# Reworking a minibinder against a TauD/TfdA-like protein

The surface this binder covers has two characters: a hydrophobic patch rich in leucines, and a neighbouring polar stretch crowded with arginines. It belongs to a TauD/TfdA-like domain-containing protein from a Gammaproteobacteria bacterium.

Target sequence: MPKSYALRKFDDATPAEIEAALEHGDLVFFERCPIELPSDADMAFLRNDLPQQSRVKNISYHPETDSVPRFDAPEHVRRRVTAILKAHHAAVTKYLQKNIPNLVPGWTVGTTSFRAVEEEGRDLKARSSSEIVHIDAGAYGATNGNRIMRFFVNLSPSRDRVWGTKGSFSKLFEKHAALAIVARGNSRRITLRKGFADRCFTGLISGLSKLYPLARVLDSSPYDRAMRRIHNYMKESLYFRADSSDYREMRFPPLCAWSVFSDGFSHSVVSGQYAFATTILIPLENCRTPEQAPYHILAAAK

The binder is helical and 74 residues long.

Starting design: MTDEERRALLDLLIARDAEFFRAADPRDARRFRAFADGHIYPAIDAGDFDRAFRLLVAFVRNPDDDDILEREAR

Here is the predicted structure of the unmutated complex.
């Protein structure tokens, strides 16, 4: 039996406590979801009716187009799913504006997804497998050092969602010298800052994003390359995968919520069915604990 | 923008993303090249520049998700 990770409850926490925990690389757990969930009828529709109407495993609301694109289903199903996901996206946004106010300025609230697939026993390639402990890198395009935050809800009526972890990025980077080595790639040191050519490209992307808002995901930096190398190492290295010495399981009860900076907290999905996930990008400059952010951890290692 | 300008812009974007993935991991570069050759460039050749851009963004956002990429390429 894997050792348990003791979840710390934030149900009565202040905004300052929530912000500090996120920045420290801790998981913020709400035993009772702090936002309004869909009606019982809408939750039953998502669990029972929607899988009968579509084979899509992961359905996402895209706020930039106000739509659920490329969703092959009858029109009334598409409208209902869109309404449900849009309402959840708005509820998460409103909650975070109140409860992490110092992190909010300049943020991007990205997609809100519903996942109906059973995670246990999926036969996926290593790079695609959520079952292998990793940190998020490139999961929403280029971040340029900004933080990747996720807000989750377990929509199962009866089963825990189970995650694995090997701890924070900070702890893993201290423990595994290989992470600094792969972050360098072919260079003698870790390169994080945009050079002149990168900044010119950023200017091009800025103009293009007025026509194509998603162009910003293309504005990659050396930081993004380093984090991608680390992500790939975690998922593919036999040495990293075999090291279970710090491995712990987290159990998220039905209808609870949790949030984490997923670029700074290692995780895997062991089992569970029916979840909401909202992705948020938090500007690095809003963070007050720089030693916990992957960008600054990499910068200190050189 | 003219069609020639759109093509040149997409070539620049594709070249930059090819370099990004090559710098990260050669296996990333191989997967990106296969996707670009199989789907992005055919869209450009057909004059469907919005589709080409959408496909490029889809790969960058989901480089490890073959199911999503196959769906987007349909």
């Amino acid at each position: 039996m894997p050792k348990s990770y003791a979840l710390r409850k934030f149900d009565d926490a202040t905004p300052a406590e929530i912000e500090a925990a996120l920045e420290h690389g801790d998981l913020v757990f709400f035993e009772r979801c702090p936002i309004e969930l869909p009606s019982d009828a809408d939750m039953a529709f998502l669990r029972n009716d929607l899988p009968q109407q579509s084979r899509v495993k992961n359905i996402s609301y895209h706020p930039e187009t106000d739509s659920v694109p490329r969703f092959d289903a009858p029109e009334h199903v598409r409208r209902r799913v869109t309404a449900i996901l849009k309402a959840h996206h708005a509820a998460v946004t409103k909650y975070l504006q109140k409860n992490i106010p110092n992190l909010v300025p300049g943020w991007t609230v990205g997609t809100t997804s519903f996942r109906a697939v059973e995670e246990e026993g999926r036969d996926l390639k290593a790079r695609s497998s959520s079952e292998i402990v990793h940190i998020d890198a490139g999961a929403y395009g280029a971040t340029n050092g900004n933080r990747i935050m996720r807000f989750f809800v377990n929509l199962s009526p009866s089963r825990d969602r189970v995650w694995g972890t090997k701890g924070s990025f900070s702890k893993l980077f201290e423990k595994h010298a290989a992470l600094a080595i792969v972050a360098r790639g072919n260079s003698r040191r870790i390169t994080l800052r945009k050079g002149f050519a990168d900044r010119c490209f950023t200017g091009l992307i800025s103009g293009l994003s007025k026509l194509y808002p998603l162009a910003r995901v293309l504005d990659s930096s050396p930081y993004d390359r380093a984090m991608r190398r680390i992500h790939n190492y975690m998922k593919e290295s036999l040495y990293f995968r075999a090291d279970s010495s710090d491995y712990r399981e987290m159990r998220f009860p039905p209808l609870c919520a949790w949030s984490v900076f997923s670029d700074g907290f290692s995780h895997s999905v062991v089992s569970g069915q029916y979840a909401f996930a909202t992705t948020i990008l938090i500007p690095l400059e809003n963070c007050r604990t720089p030693e916990q952010a992957p960008y600054h951890i990499l910068a200190a290692a050189k | 923008m003219t069609d020639e300008e759109r093509r040149a812009l997409l070539d620049l974007l594709i070249a930059r993303d090819a370099e990004f993935f090559r710098a990260a991991d050669p296996r990333d570069a191989r997967r990106f090249r296969a996707f670009a050759d199989g789907h992005i460039y055919p869209a450009i050749d057909a004059g469907d520049f919005d589709r080409a851009f959408r496909l490029l963004v889809a790969f960058v956002r989901n480089p490890d998700d073959d199911d999503i990429l196959e769906r987007e390429a349909r």

All structures and binding outcomes here are computed predictions, not laboratory measurements. Each variant makes one replacement in the best design so far and is compared with it. Only improvements carry forward.

## Arg16Trp

Problem: Arg16, in the binder's first helix, lies against target Phe201 and forms a salt bridge with Asp198. How does Arg16Trp affect the favourability of binding?

Solution: It is predicted to go down. Tryptophan touches target Ala197, Asp198 and Phe201, but the bridge disappears, as does binder Asp50's hydrogen bond to Tyr212. A bulky, neutral ring may suit this acidic spot poorly.

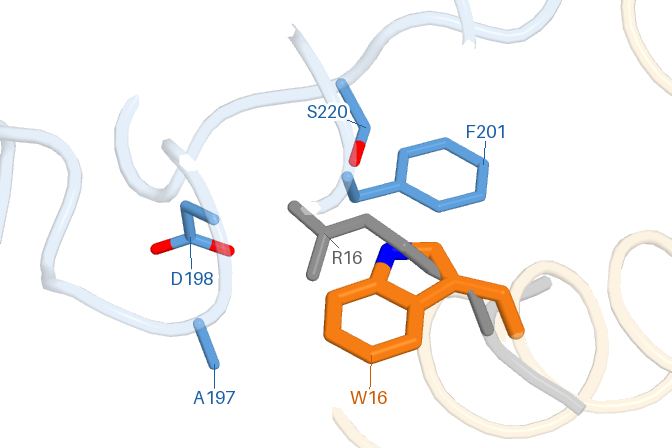
Arg16Trp, with the old side chain gray, the new one orange, and target residues including Asp198 and Phe201 blue. The close-ups each come from a single predicted structure, whose polar contacts are dashed; the description keeps to bonds found in a majority of the models.

## Asp50Gln

Problem: Asp50, in the binder's third helix, hydrogen-bonds to target Tyr212. What happens if we go with Asp50Gln?

Solution: Predicted binding gets weaker. Glutamine finds no lasting target contact, perhaps because a neutral amide accepts the tyrosine's hydrogen bond less readily than a carboxylate.

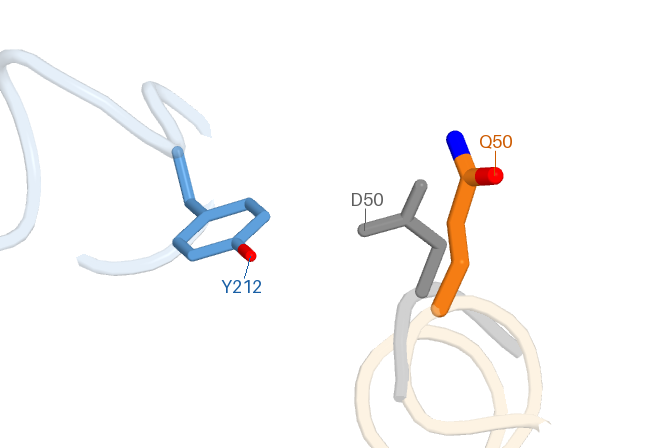
Asp50Gln beside target Tyr212.

## Asp64Trp

Problem: Binder loop residue Asp64 rests against target Arg127, pairs with Arg228 and makes a backbone hydrogen bond to Ser128. What happens in the Asp64Trp variant?

Solution: Modelled binding drops sharply. Tryptophan touches Arg127 and Ser128 but loses both the salt bridge and the hydrogen bond. This arginine-rich area probably needs a compact, negative partner.

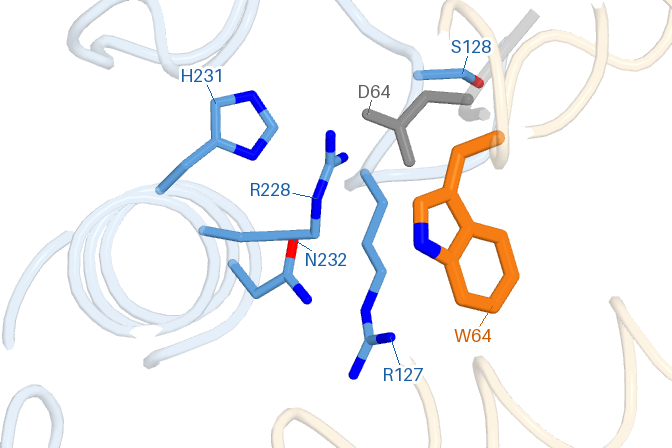
Asp64Trp with target Arg127, Ser128 and Arg228.

## Asp17Gln

Problem: Asp17, in the binder's first helix, only grazes target Leu218. What would you anticipate from Asp17Gln?

Solution: A predicted improvement, making this the best design so far. Glutamine settles against Leu218 and hydrogen-bonds to its backbone. The likely advantages are extra reach and an amide that, unlike aspartate, can donate a hydrogen bond.

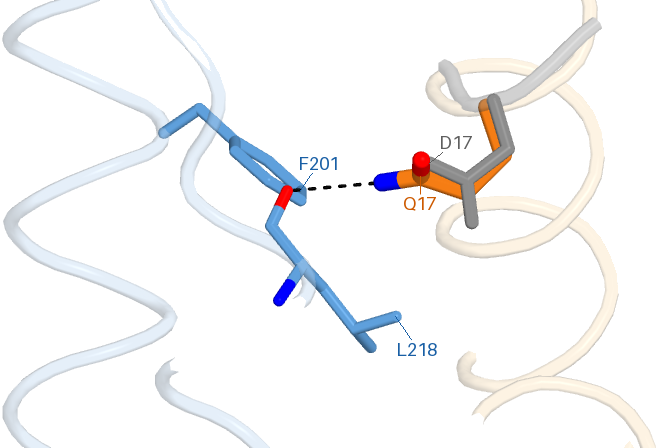
Asp17Gln with target Phe201 and Leu218.

## Asp67Trp

Problem: Asp67, in the binder's fourth helix, forms a salt bridge with target Lys57. Should Asp67Trp bind worse than the best design so far?

Solution: No, the prediction is about the same, and Asp67 stays. Tryptophan merely brushes target Arg55, Val56 and Lys57, but binder Asp65 takes over the bridge, which may compensate.

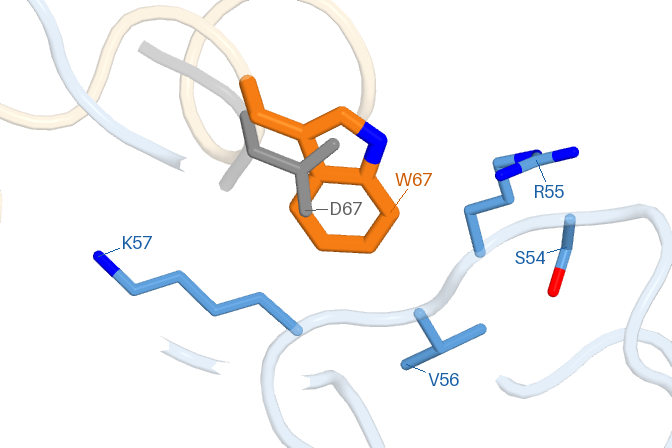
Asp67Trp near target Arg55, Val56 and Lys57.

## Leu13Met

Problem: Leu13, in the binder's first helix, nestles against target Phe201 and Leu218. How does Leu13Met affect the favourability of binding?

Solution: It goes down in the model. Methionine keeps both partners and adds target Leu208, so the contacts alone do not explain the decline.

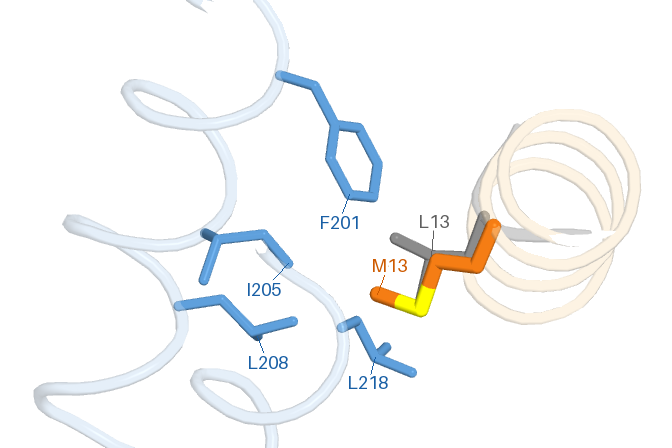
Leu13Met among target Phe201, Leu208 and Leu218.

## Leu9Arg

Problem: Leu9, early in the binder's first helix, touches target Leu204 and Leu208. What happens if we go with Leu9Arg?

Solution: Predicted binding is roughly unchanged, so Leu9 remains. Arginine loses Leu204 but still meets Leu208, its hydrocarbon stem possibly standing in for leucine. Elsewhere, binder Arg61 gains a hydrogen bond to target Tyr140.

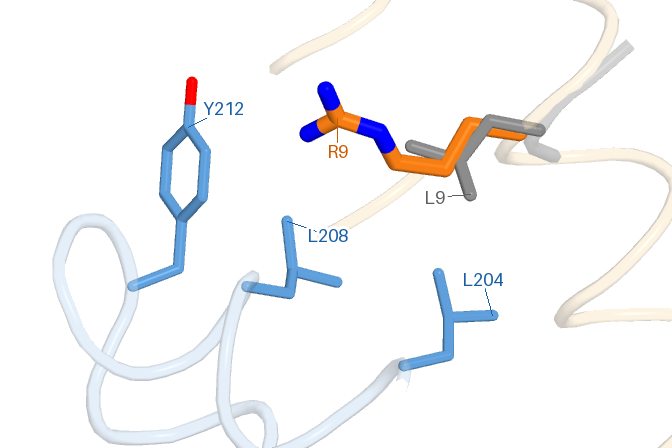
Leu9Arg with target Leu204, Leu208 and Tyr212.

## Arg16Lys

Problem: Binder Arg16 still leans on target Phe201 and pairs with Asp198. What happens in the Arg16Lys variant?

Solution: Computed binding goes up, and Lys16 joins Gln17 in the best design so far. Lysine keeps the Phe201 contact but shows no salt bridge in this model, leaving the gain without a clear explanation. Given tryptophan's result, a slim, positive side chain may fit best.

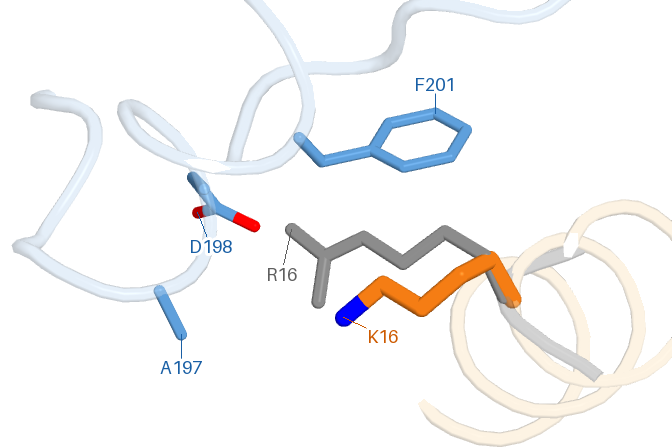
Arg16Lys with target Ala197, Asp198 and Phe201.

## Leu56Lys

Problem: Leu56, in the binder's third helix, sits against target Leu218. What would you anticipate from Leu56Lys?

Solution: A steep predicted decline. Lysine hardly reaches Leu218, and binder Gln17 loses both its packing and its hydrogen bond there. A charge in this hydrophobic cluster probably unsettles its neighbours too.

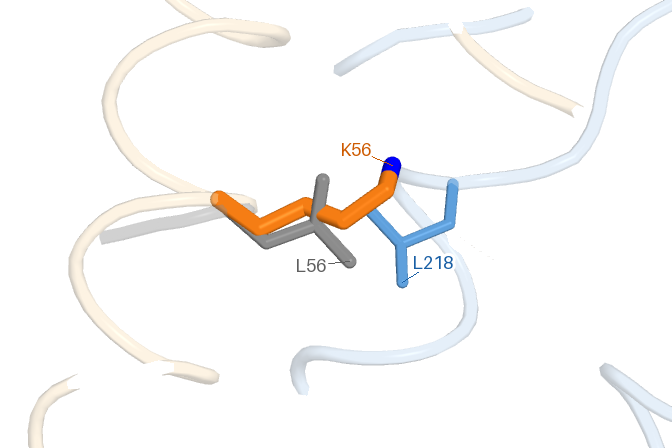
Leu56Lys beside target Leu218.

## Phe20Glu

Problem: Phe20, in the binder's first helix, contacts target Phe201, Ser220 and Arg225. Should Phe20Glu bind worse than the best design so far?

Solution: Yes, it is predicted to be far worse. Glutamate hydrogen-bonds to Ser220 and pairs with Arg225, but also lies close to target Asp198. Repulsion between the acids, plus the cost of stripping water from a charge, may outweigh the new bonds.

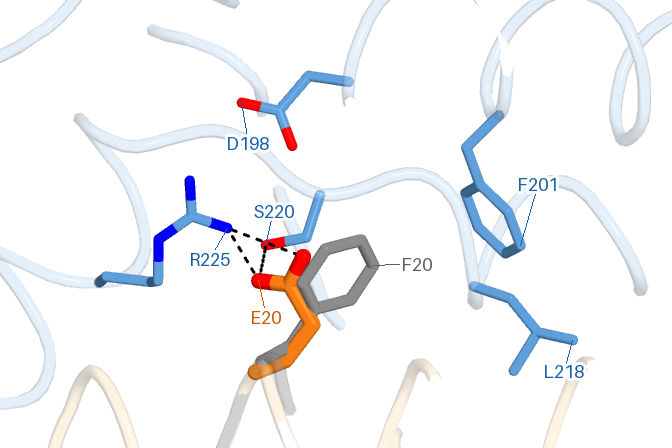
Phe20Glu among target Asp198, Ser220 and Arg225.

## Pro63Ser

Problem: Binder loop residue Pro63 rests on target Arg228. How does Pro63Ser affect the favourability of binding?

Solution: It is essentially unaffected in the model, and Pro63 stays. Serine only skims target Ala139, Tyr140 and Arg228, suggesting that proline's packing contributes little.

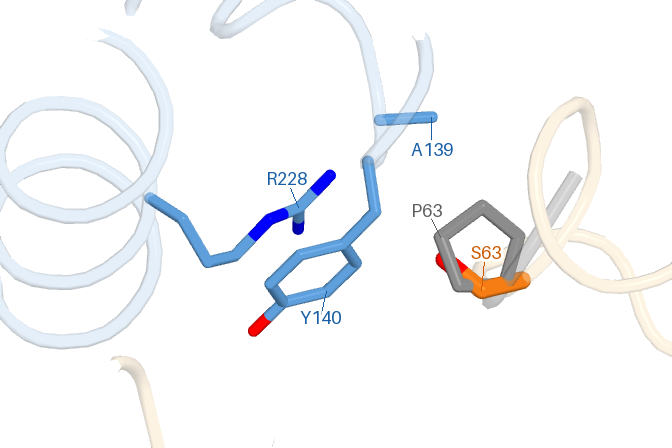
Pro63Ser near target Ala139, Tyr140 and Arg228.

## Ala24Tyr

Problem: Ala24 ends the binder's first helix, against target Arg225 and Arg228. What happens if we go with Ala24Tyr?

Solution: Predicted binding gets weaker. Tyrosine touches the same arginines, but binder Pro63 loses contact with Arg228, and binder Arg74 loses a backbone hydrogen bond to target Arg70. The ring may crowd a space better sized for alanine.

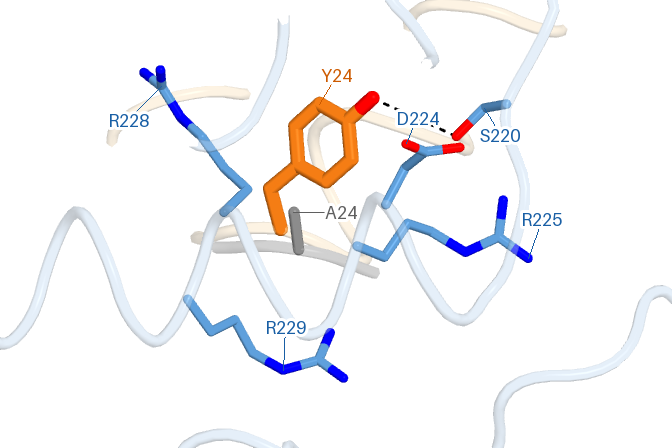
Ala24Tyr with target Arg225, Arg228 and Arg229.

## Val60Ile

Problem: Val60, in the binder's third helix, meets target Val217 and Leu218. What happens in the Val60Ile variant?

Solution: Binding is expected to stay put, so Val60 is retained. Isoleucine touches the same pair, and its extra carbon apparently adds little.

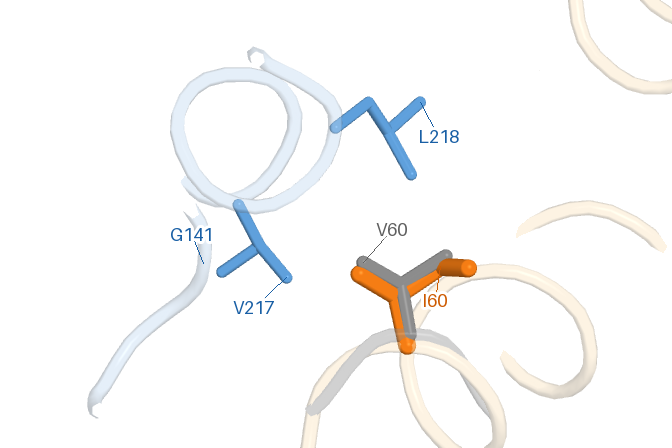
Val60Ile beside target Val217 and Leu218.

## Arg27Lys

Problem: Arg27, in the binder's second helix, pairs with target Glu236 while lying against the similarly charged Arg127. What would you anticipate from Arg27Lys?

Solution: Essentially no predicted change, and Arg27 stays. Lysine keeps the salt bridge but leaves Arg127, so reduced repulsion and lost packing may cancel.

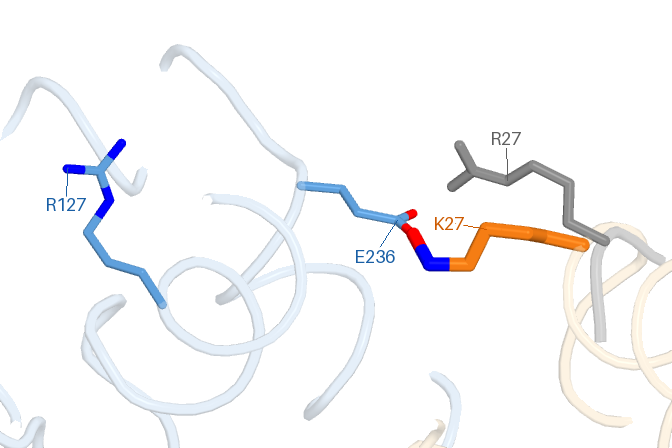
Arg27Lys with target Arg127 and Glu236.

## Gln17Asp

Problem: Binder Gln17 presses against target Leu218 and hydrogen-bonds to its backbone. Should Gln17Asp bind worse than the best design so far?

Solution: Yes, much worse in the prediction. Aspartate again makes only glancing contact with Leu218. This reversal supports the idea that glutamine's reach and hydrogen bond matter, and Gln17 stays.

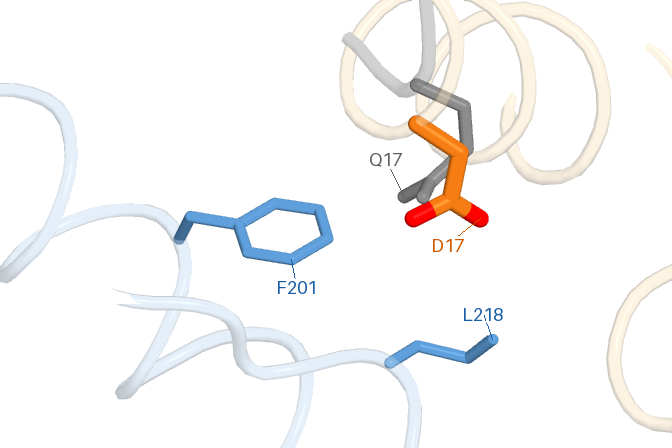
Gln17Asp with target Phe201 and Leu218.

## Phe20Asn

Problem: Binder Phe20 still sits among target Phe201, Ser220 and Arg225. How does Phe20Asn affect the favourability of binding?

Solution: It is predicted to go up, and Asn20 is carried forward. Asparagine hydrogen-bonds to Ser220 and Arg225 and rests against the latter, while binder Leu12 picks up contact with Phe201. Unlike glutamate, a neutral amide can probably satisfy these polar partners without repelling target Asp198.

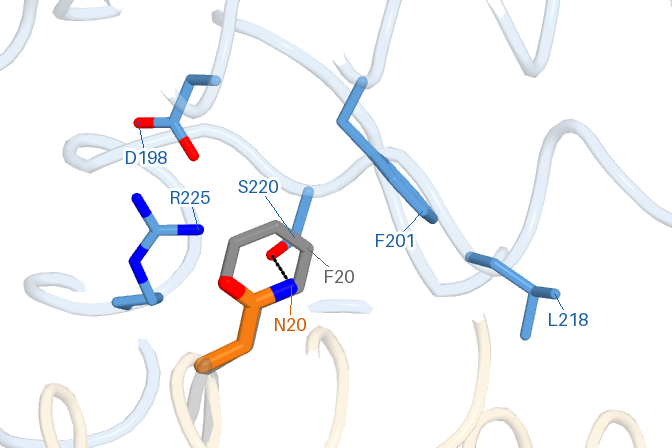
Phe20Asn among target Asp198, Phe201, Ser220 and Arg225.

## Asp65His

Problem: Binder loop residue Asp65 has no persistent target contact. What happens in the Asp65His variant?

Solution: Modelled binding stays about level, so Asp65 remains. Histidine only brushes target Ser128, consistent with a peripheral position.

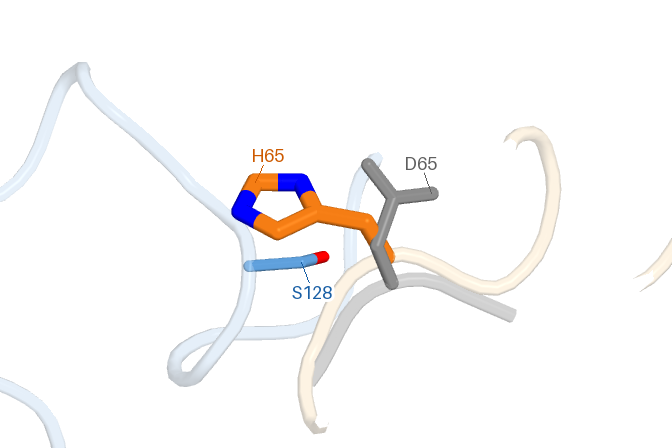
Asp65His near target Ser128.

## What this target wants from a binder

The best design overall combines Arg16Lys, Asp17Gln and Phe20Asn. It is predicted to bind far better than the starting design, with a confidently modelled interface.

Final design: MTDEERRALLDLLIAKQAENFRAADPRDARRFRAFADGHIYPAIDAGDFDRAFRLLVAFVRNPDDDDILEREAR

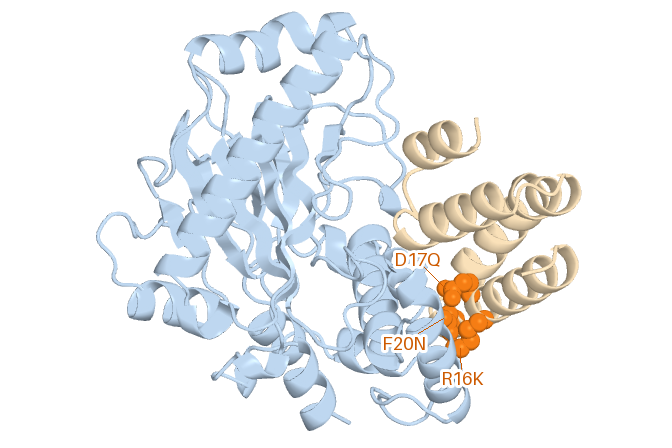
The final complex, with the target pale blue, the binder pale orange and the side chains that differ from the start as orange spheres.

The predictions favor hydrophobic side chains over the patch around target Phe201, Val217 and Leu218, supplied by binder Leu13, Leu56 and Val60. Leucine is preferred to methionine at 13, while valine and isoleucine both serve at 60.

Beside that patch, they favor neutral amides: binder Gln17 for the backbone of target Leu218, and binder Asn20 for target Ser220 and Arg225. Lysine is the best residue tried at binder position 16, and in the final model it does form a salt bridge with target Asp198.

Target Arg127 and Arg228 are met by binder Asp28 and Asp64, though only Asp64 is tested here. Aspartate is also preferred to glutamine at binder position 50, although its hydrogen bond is absent from the final model.

The predictions argue against bulky aromatics at binder positions 16, 24 and especially 64, and strongly against lysine at 56 or glutamate at 20. As that glutamate suggests, a new salt bridge is no guarantee of progress when a like charge sits next door.